Student: A leucine on a target loop is surrounded by binder side chains, several of them aromatic. What site is this?

Tutor: It belongs to UvsE, a UV DNA damage repair endonuclease from the Bacteroidota/Chlorobiota group. Every structure and outcome here is computed, and none is a laboratory measurement.

Student: The target sequence is: MRLRHLGYACQNLTLGTKSRTVRLANVRTETLIPVITQNLEDVERALRWNLEHGLRFFRISSDLIPFGPMDVFPFDWEEAFAWKLKSIRKLVRKEKLRVTSHPGQYTVLNSPRPEVVDASVDELEHQARVLRAMDPKGTMTLHVGGAYGDKPAALERFEQNLARLSDDARQRLAIENDDTTWDLPEVVELAERTGLRVIPDLFHHLVFPDDTLPDEELAELLERAAATWGRGVMKLHLSSQKPGTRVSHADFLDMDDVDRLLALMDRVGDADAPYDVMLEAKRKEKAVLEVRRYLETGERPARALPMETVEEAG

The starting 68-residue minibinder, our first parent, is: MNEKKKKEYEEAAEEQAKKLIDYSEKEAFEKFAKFWDEKFGDEADSDEAKYAGSVFMHFLRKFKDEAK

This is the structural model for those sequences.
Amino acid sequence: MRLRHLGYACQNLTLGTKSRTVRLANVRTETLIPVITQNLEDVERALRWNLEHGLRFFRISSDLIPFGPMDVFPFDWEEAFAWKLKSIRKLVRKEKLRVTSHPGQYTVLNSPRPEVVDASVDELEHQARVLRAMDPKGTMTLHVGGAYGDKPAALERFEQNLARLSDDARQRLAIENDDTTWDLPEVVELAERTGLRVIPDLFHHLVFPDDTLPDEELAELLERAAATWGRGVMKLHLSSQKPGTRVSHADFLDMDDVDRLLALMDRVGDADAPYDVMLEAKRKEKAVLEVRRYLETGERPARALPMETVEEAG
Amino acid sequence: MNEKKKKEYEEAAEEQAKKLIDYSEKEAFEKFAKFWDEKFGDEADSDEAKYAGSVFMHFLRKFKDEAK
């Protein structure tokens, strides 16, 4: 498969964009409107900056509409921000941008507690609504969740609770392998049973305890993951290990990790079939531009580690 | 994933929902929000507050329905 787009998540550090919020006691129309106005303006600023720099792939914050999933949310935010949402959607369609989201770690569809599952369904429906307003093809990423001392029962709950999602939310949903609980083989098998899409995270796979696959087996697994996208464009996640940690993301990418992903994907599917990569580095757009320069020139960064050279690690 | 934090927030939400069953949903949420901001507001992020608030409302509805 052929690399198409490199993307980054939530914040543009060069522009100083933010995802602004309020305290829970201040969930009121008059406090929320200014905050959401600035959040949505910053999304459009980031998208326009991305285009100016040849970037077309962006993950929005899951918190653009603070407390938007909650029943106590005091107004119709889709109606109130219709003009701004339409402006963003037109830009996304005209310029062929890709917009995605990733609900946070508190979205747990496989929880054994029904009230937690109810809150997780509300979050996923909210994220699907935000994506529908910005990118008709936009997808959202979900982890399978916890094991809860019984992985088979946790999978059964996940599959049962999928049926609670609207068709729109379910069609946008993609599942990602994590670094501890649900490995890439398990996620691919679940996707094949449920019709969900798979987002392979190569870093999570490589740091997963006791999970070693020869490159041939990993390429076959990535072929199965690619098949879950059908006519859509496959998304992958890539990060590099923060020095001195097991699972933390570095500030930048190690170019050996970039080379490894590209070499694996050259063995996967049709040579002309596109895929996109979300770079999960703490330096956001700066890390993406560094990787792009490496891919264009073959020149590696002077730093020995994928971190800021001016500051000490830690 | 911080399983201890998730459990703490779930337990606090459940406990408060039991105490606030006799209030309207709006009044109960306002009281929960004050409790939350006082106890966790300086350390918790907006995702944590959203999680706890959402879970609180679902517990509150569950307990109100059981009391019928």
């Amino acid at each position: 498969m052929r690399l198409r787009h490199l993307g980054y998540a939530c914040q543009n550090l060069t522009l100083g964009t933010k995802s602004r919020t309020v305290r829970l006691a201040n969930v009121r129309t008059e406090t929320l409107i200014p905050v959401i106005t600035q959040n949505l303006e910053d999304v459009e600023r980031a998208l326009r900056w991305n285009l100016e720099h040849g970037l077309r792939f962006f993950r929005i914050s899951s918190d653009l509409i603070p407390f938007g999933p909650m029943d106590v949310f005091p107004f119709d935010w889709e109606e109130a921000f219709a003009w701004k949402l339409k402006s963003i959607r037109k830009l996304v369609r005209k310029e062929k941008l890709r917009v995605t989201s990733h609900p946070g770690q508190y979205t747990v569809l496989n929880s054994p507690r029904p009230e937690v599952v109810d809150a997780s369904v509300d979050e996923l429906e909210h994220q699907a609504r935000v994506l529908r307003a910005m990118d008709p093809k936009g997808t959202m990423t979900l982890h399978v969740g916890g094991a809860y001392g019984d992985k088979p029962a946790a999978l059964e709950r996940f599959e049962q609770n999928l049926a609670r999602l609207s068709d729109d939310a379910r069609q946008r949903l993609a599942i990602e392998n994590d670094d501890t609980t649900w490995d890439l083989p398990e996620v691919v098998e679940l996707a094949e049973r449920t019709g969900l899409r798979v987002i392979p995270d190569l870093f999570h796979h490589l740091v997963f305890p006791d999970d070693t696959l020869p490159d041939e087996e990993l390429a076959e697994l990535l072929e199965r993951a690619a098949a879950t996208w059908g006519r859509g464009v496959m998304k992958l996640h890539l990060s590099s290990q923060k020095p001195g940690t097991r699972v933390s993301h570095a500030d930048f990418l190690d170019m050996d990790d970039v080379d490894r992903l590209l070499a694996l994907m050259d063995r996967v599917g049709d040579a002309d079939a596109p895929y996109d990569v979300m770079l999960e580095a703490k330096r956001k757009e700066k890390a993406v531009l560094e990787v792009r320069r490496y891919l264009e020139t073959g020149e590696r960064p002077a730093r020995a580690l994928p971190m800021e050279t001016v500051e000490e690690a830690g | 994933m911080n399983e201890k934090k998730k459990k703490e927030y779930e337990e606090a939400a459940e406990e408060q929902a039991k105490k606030l069953i006799d209030y309207s949903e709006k009044e109960a949420f306002e009281k929960f929000a004050k409790f939350w901001d006082e106890k966790f507001g300086d350390e918790a992020d907006s995702d944590e507050a959203k999680y706890a608030g959402s879970v609180f409302m679902h517990f509150l509805r569950k307990f109100k329905d059981e009391a019928k």

How do they meet?

Tutor: Binder helix 2 wraps that leucine, target L24. Helix 3 runs from target F67 to the helix bearing E115 and V116, and helix 1 reaches target Y106 and R113.

Student: Binder K26, in helix 2, has no steady target contact. How does K26E change affinity?

Tutor: It probably lowers it. The glutamate finds no partner either, while binder E14 loses its salt bridge to target R113 and other contacts rearrange. Nothing local explains this.

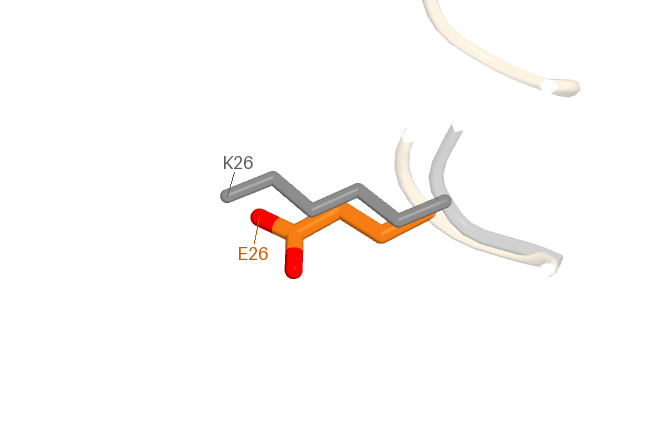
K26E, with no target residue near enough to draw; close-ups show old side chains gray, new ones orange and target residues blue. Only one of the repeated predictions is pictured each time, with dashes for its possible hydrogen bonds; the discussion ignores those that don't recur across predictions.

Student: Binder E48, in helix 3, rests on target Y106 and hydrogen-bonds to it. Any penalty from E48D?

Tutor: Yes, a large predicted penalty. The mutant cannot be placed with confidence. Aspartate keeps the charge but is a carbon shorter, so reach may matter.

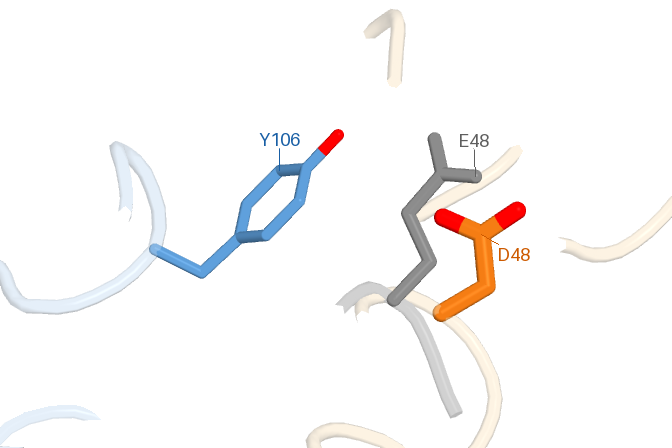
E48D beside target Y106.

Student: Binder V55, also in helix 3, sits against target V116. How would you characterise V55Y?

Tutor: Predicted binding is badly impaired. Tyrosine hydrogen-bonds to target R113 and touches E115, but the E14 salt bridge and the E48 hydrogen bond disappear. Its bulk probably disturbs the neighbours.

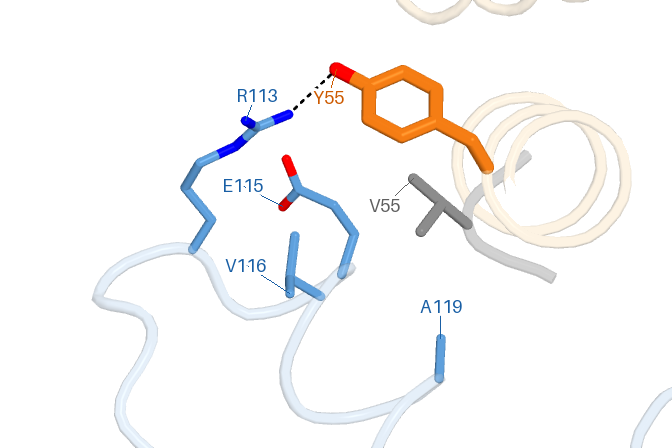
V55Y among target R113, E115, V116 and A119.

Student: Binder K6, in helix 1, lies on target Y106. Does K6Q push affinity up or down?

Tutor: Up, in the prediction, so this mutant becomes the parent. Glutamine keeps the same contact. Shedding a positive charge in the region of target R113 may help, though the contacts don't show why.

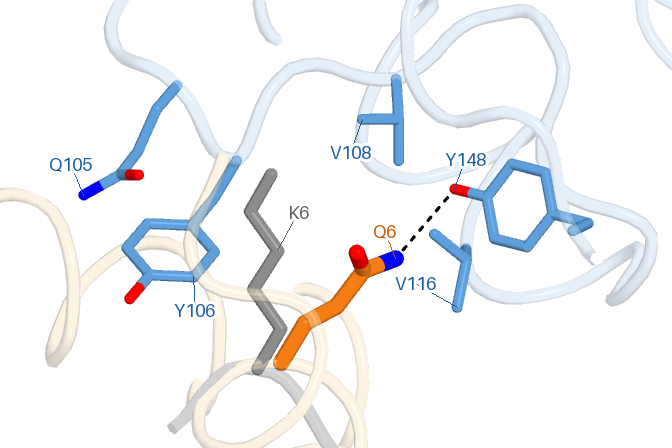
K6Q with target Q105, Y106, V108, V116 and Y148.

Student: Binder A49, in helix 3, touches target F67. Does A49S impair binding?

Tutor: No, modelled binding is about the same, and the parent keeps alanine. Serine still touches F67, its hydroxyl apparently fitting without adding anything.

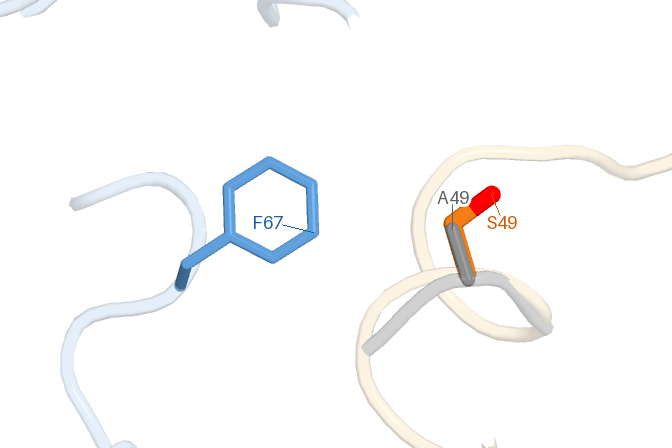
A49S beside target F67.

Student: Binder D37, in helix 2, contacts target R23 and L24 and hydrogen-bonds to the backbone of L24 and A25. What does D37E do to affinity?

Tutor: It probably lowers it sharply. Glutamate gains a salt bridge to R23 and keeps the L24 backbone bond, but loses the A25 bond and the packing against L24. The longer chain seems to fit this loop less closely.

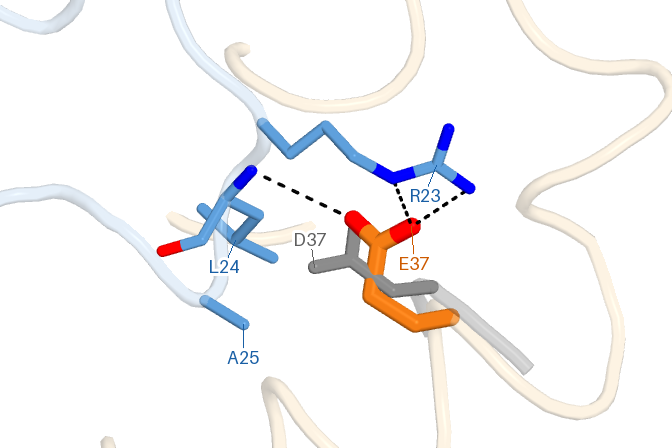
D37E with target R23, L24 and A25.

Student: Binder F59, in helix 3, leans on target R113 and E115. Is there a cost to F59W?

Tutor: Yes, a predicted one. Tryptophan keeps only E115, and binder E14 again loses its bridge to R113. The larger ring may unsettle this corner.

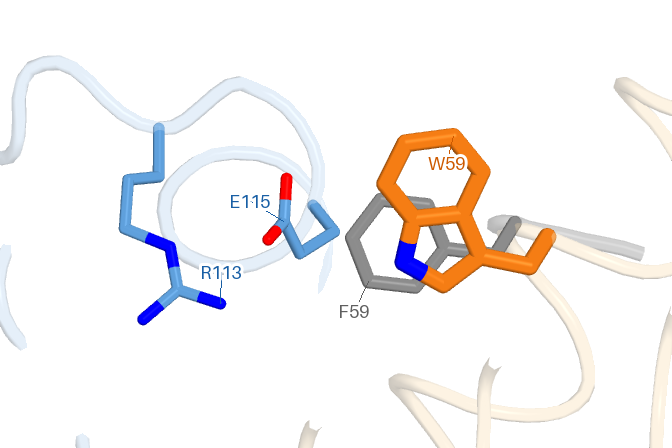
F59W beside target R113 and E115.

Student: Binder E30, in helix 2, makes no lasting target contact. What is the outcome of E30Y?

Tutor: Greatly impaired binding, by prediction. Tyrosine makes no lasting contact either, but the binder shifts, and its Q6 and E10 come off target Y106 and V116. The cause of the shift is unclear.

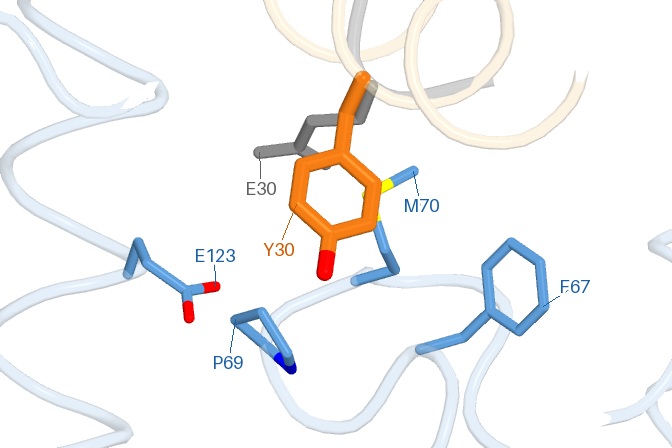
E30Y with target F67, P69, M70 and E123, the parent overlaid on the mutant's pose.

Student: Back to binder D37 and its hold on the L24 loop. Up or down with D37G?

Tutor: Far down, as computed. No steady target contact remains there. Glycine has no side chain to bond with the loop, and may also loosen the helix.

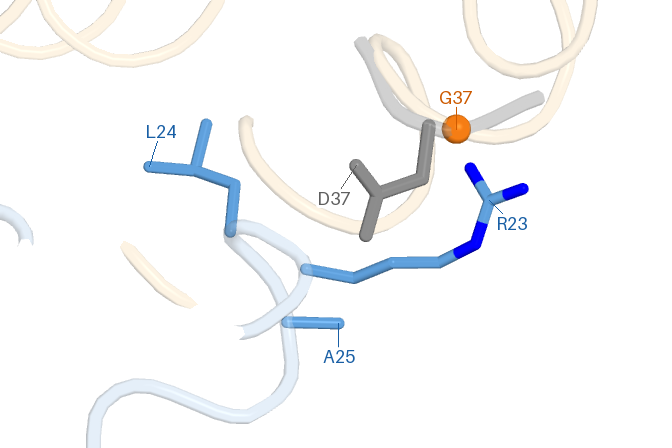
D37G with target R23, L24 and A25.

Student: Binder K5, in helix 1, only grazes target Y106. Does K5F harm binding?

Tutor: Yes, predicted binding suffers greatly. The new ring never settles against the target, and binder N2 loses its backbone hydrogen bond to target Q105. Perhaps the start of the binder is displaced.

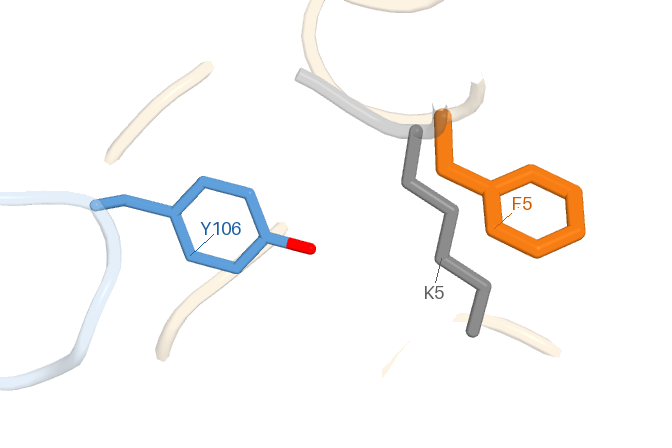
K5F near target Y106.

Student: Binder A33, in helix 2, nestles against target L24 and A25. How does A33W affect affinity?

Tutor: It probably lowers it steeply, and no reliable pose emerges. A space that suits a methyl group likely cannot take tryptophan.

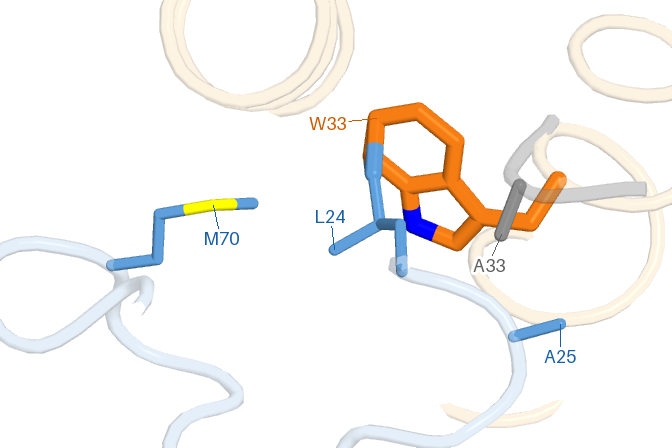
A33W with target L24, A25 and M70.

Student: Its neighbour, binder F32, also presses on target L24. Any penalty from F32M?

Tutor: Yes, the model gives a penalty. Methionine still reaches L24, but a flat, rigid ring may cover the leucine better.

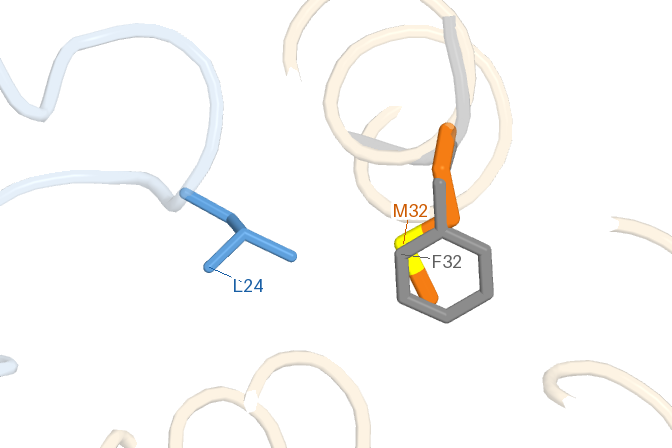
F32M beside target L24.

Student: Binder F59 still lies against target R113 and E115 in the parent. How would you describe F59M?

Tutor: Improved binding is predicted, and this mutant, which also carries K6Q, becomes the parent. Methionine touches only E115, as tryptophan did, but the E14 bridge to R113 survives. A slim, flexible chain may leave more room for that pairing.

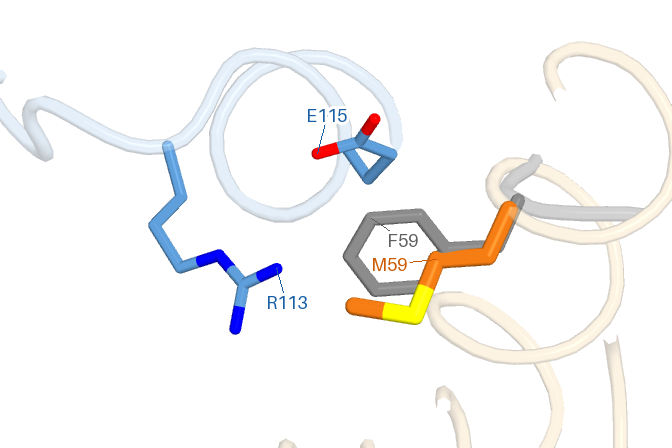
F59M beside target R113 and E115.

Student: Binder D37 still bonds to the backbone of target L24 and A25. Which way does D37K move affinity?

Tutor: Neither way, the prediction suggests, so the parent keeps aspartate. Lysine has no steady target contact, and the binder takes a different pose. Aspartate therefore seems suited to the parent's pose rather than indispensable. The contacts don't explain why lysine fares better than glutamate or glycine.

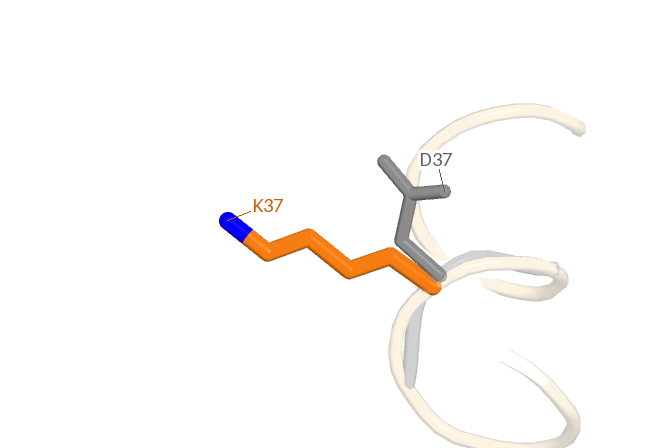
D37K, with the parent overlaid on the mutant's pose and no target residue near enough to draw.

Student: Which design is best overall?

Tutor: The one carrying K6Q and F59M, predicted to bind far better than the start, with a confidently modelled interface: MNEKKQKEYEEAAEEQAKKLIDYSEKEAFEKFAKFWDEKFGDEADSDEAKYAGSVFMHMLRKFKDEAK

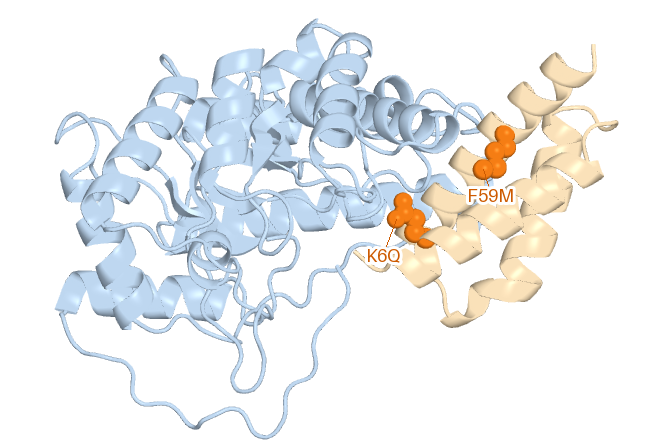
The final complex, with the target pale blue, the binder pale orange and the substituted side chains as orange spheres.

Student: So what does this target want from a binder?

Tutor: Around target L24, the predictions favor an aromatic ring at binder position 32, a small residue at 33 and, in this pose, aspartate at 37 to bond with the loop's backbone. Binder F29 and W36 complete that enclosure but are untested. At target Y106, they favor glutamate's reach at 48 and glutamine over lysine at 6. Along target R113 to V116, they favor compact valine at 55 and flexible methionine at 59, with the E14 salt bridge intact. Against target F67, alanine or serine serves at 49.

They disfavor added bulk at 33, 55 and 59, even when it brings a new hydrogen bond. Positions with little or no contact need care too, since aromatics at 5 and 30 and charge reversal at 26 all weaken predicted binding.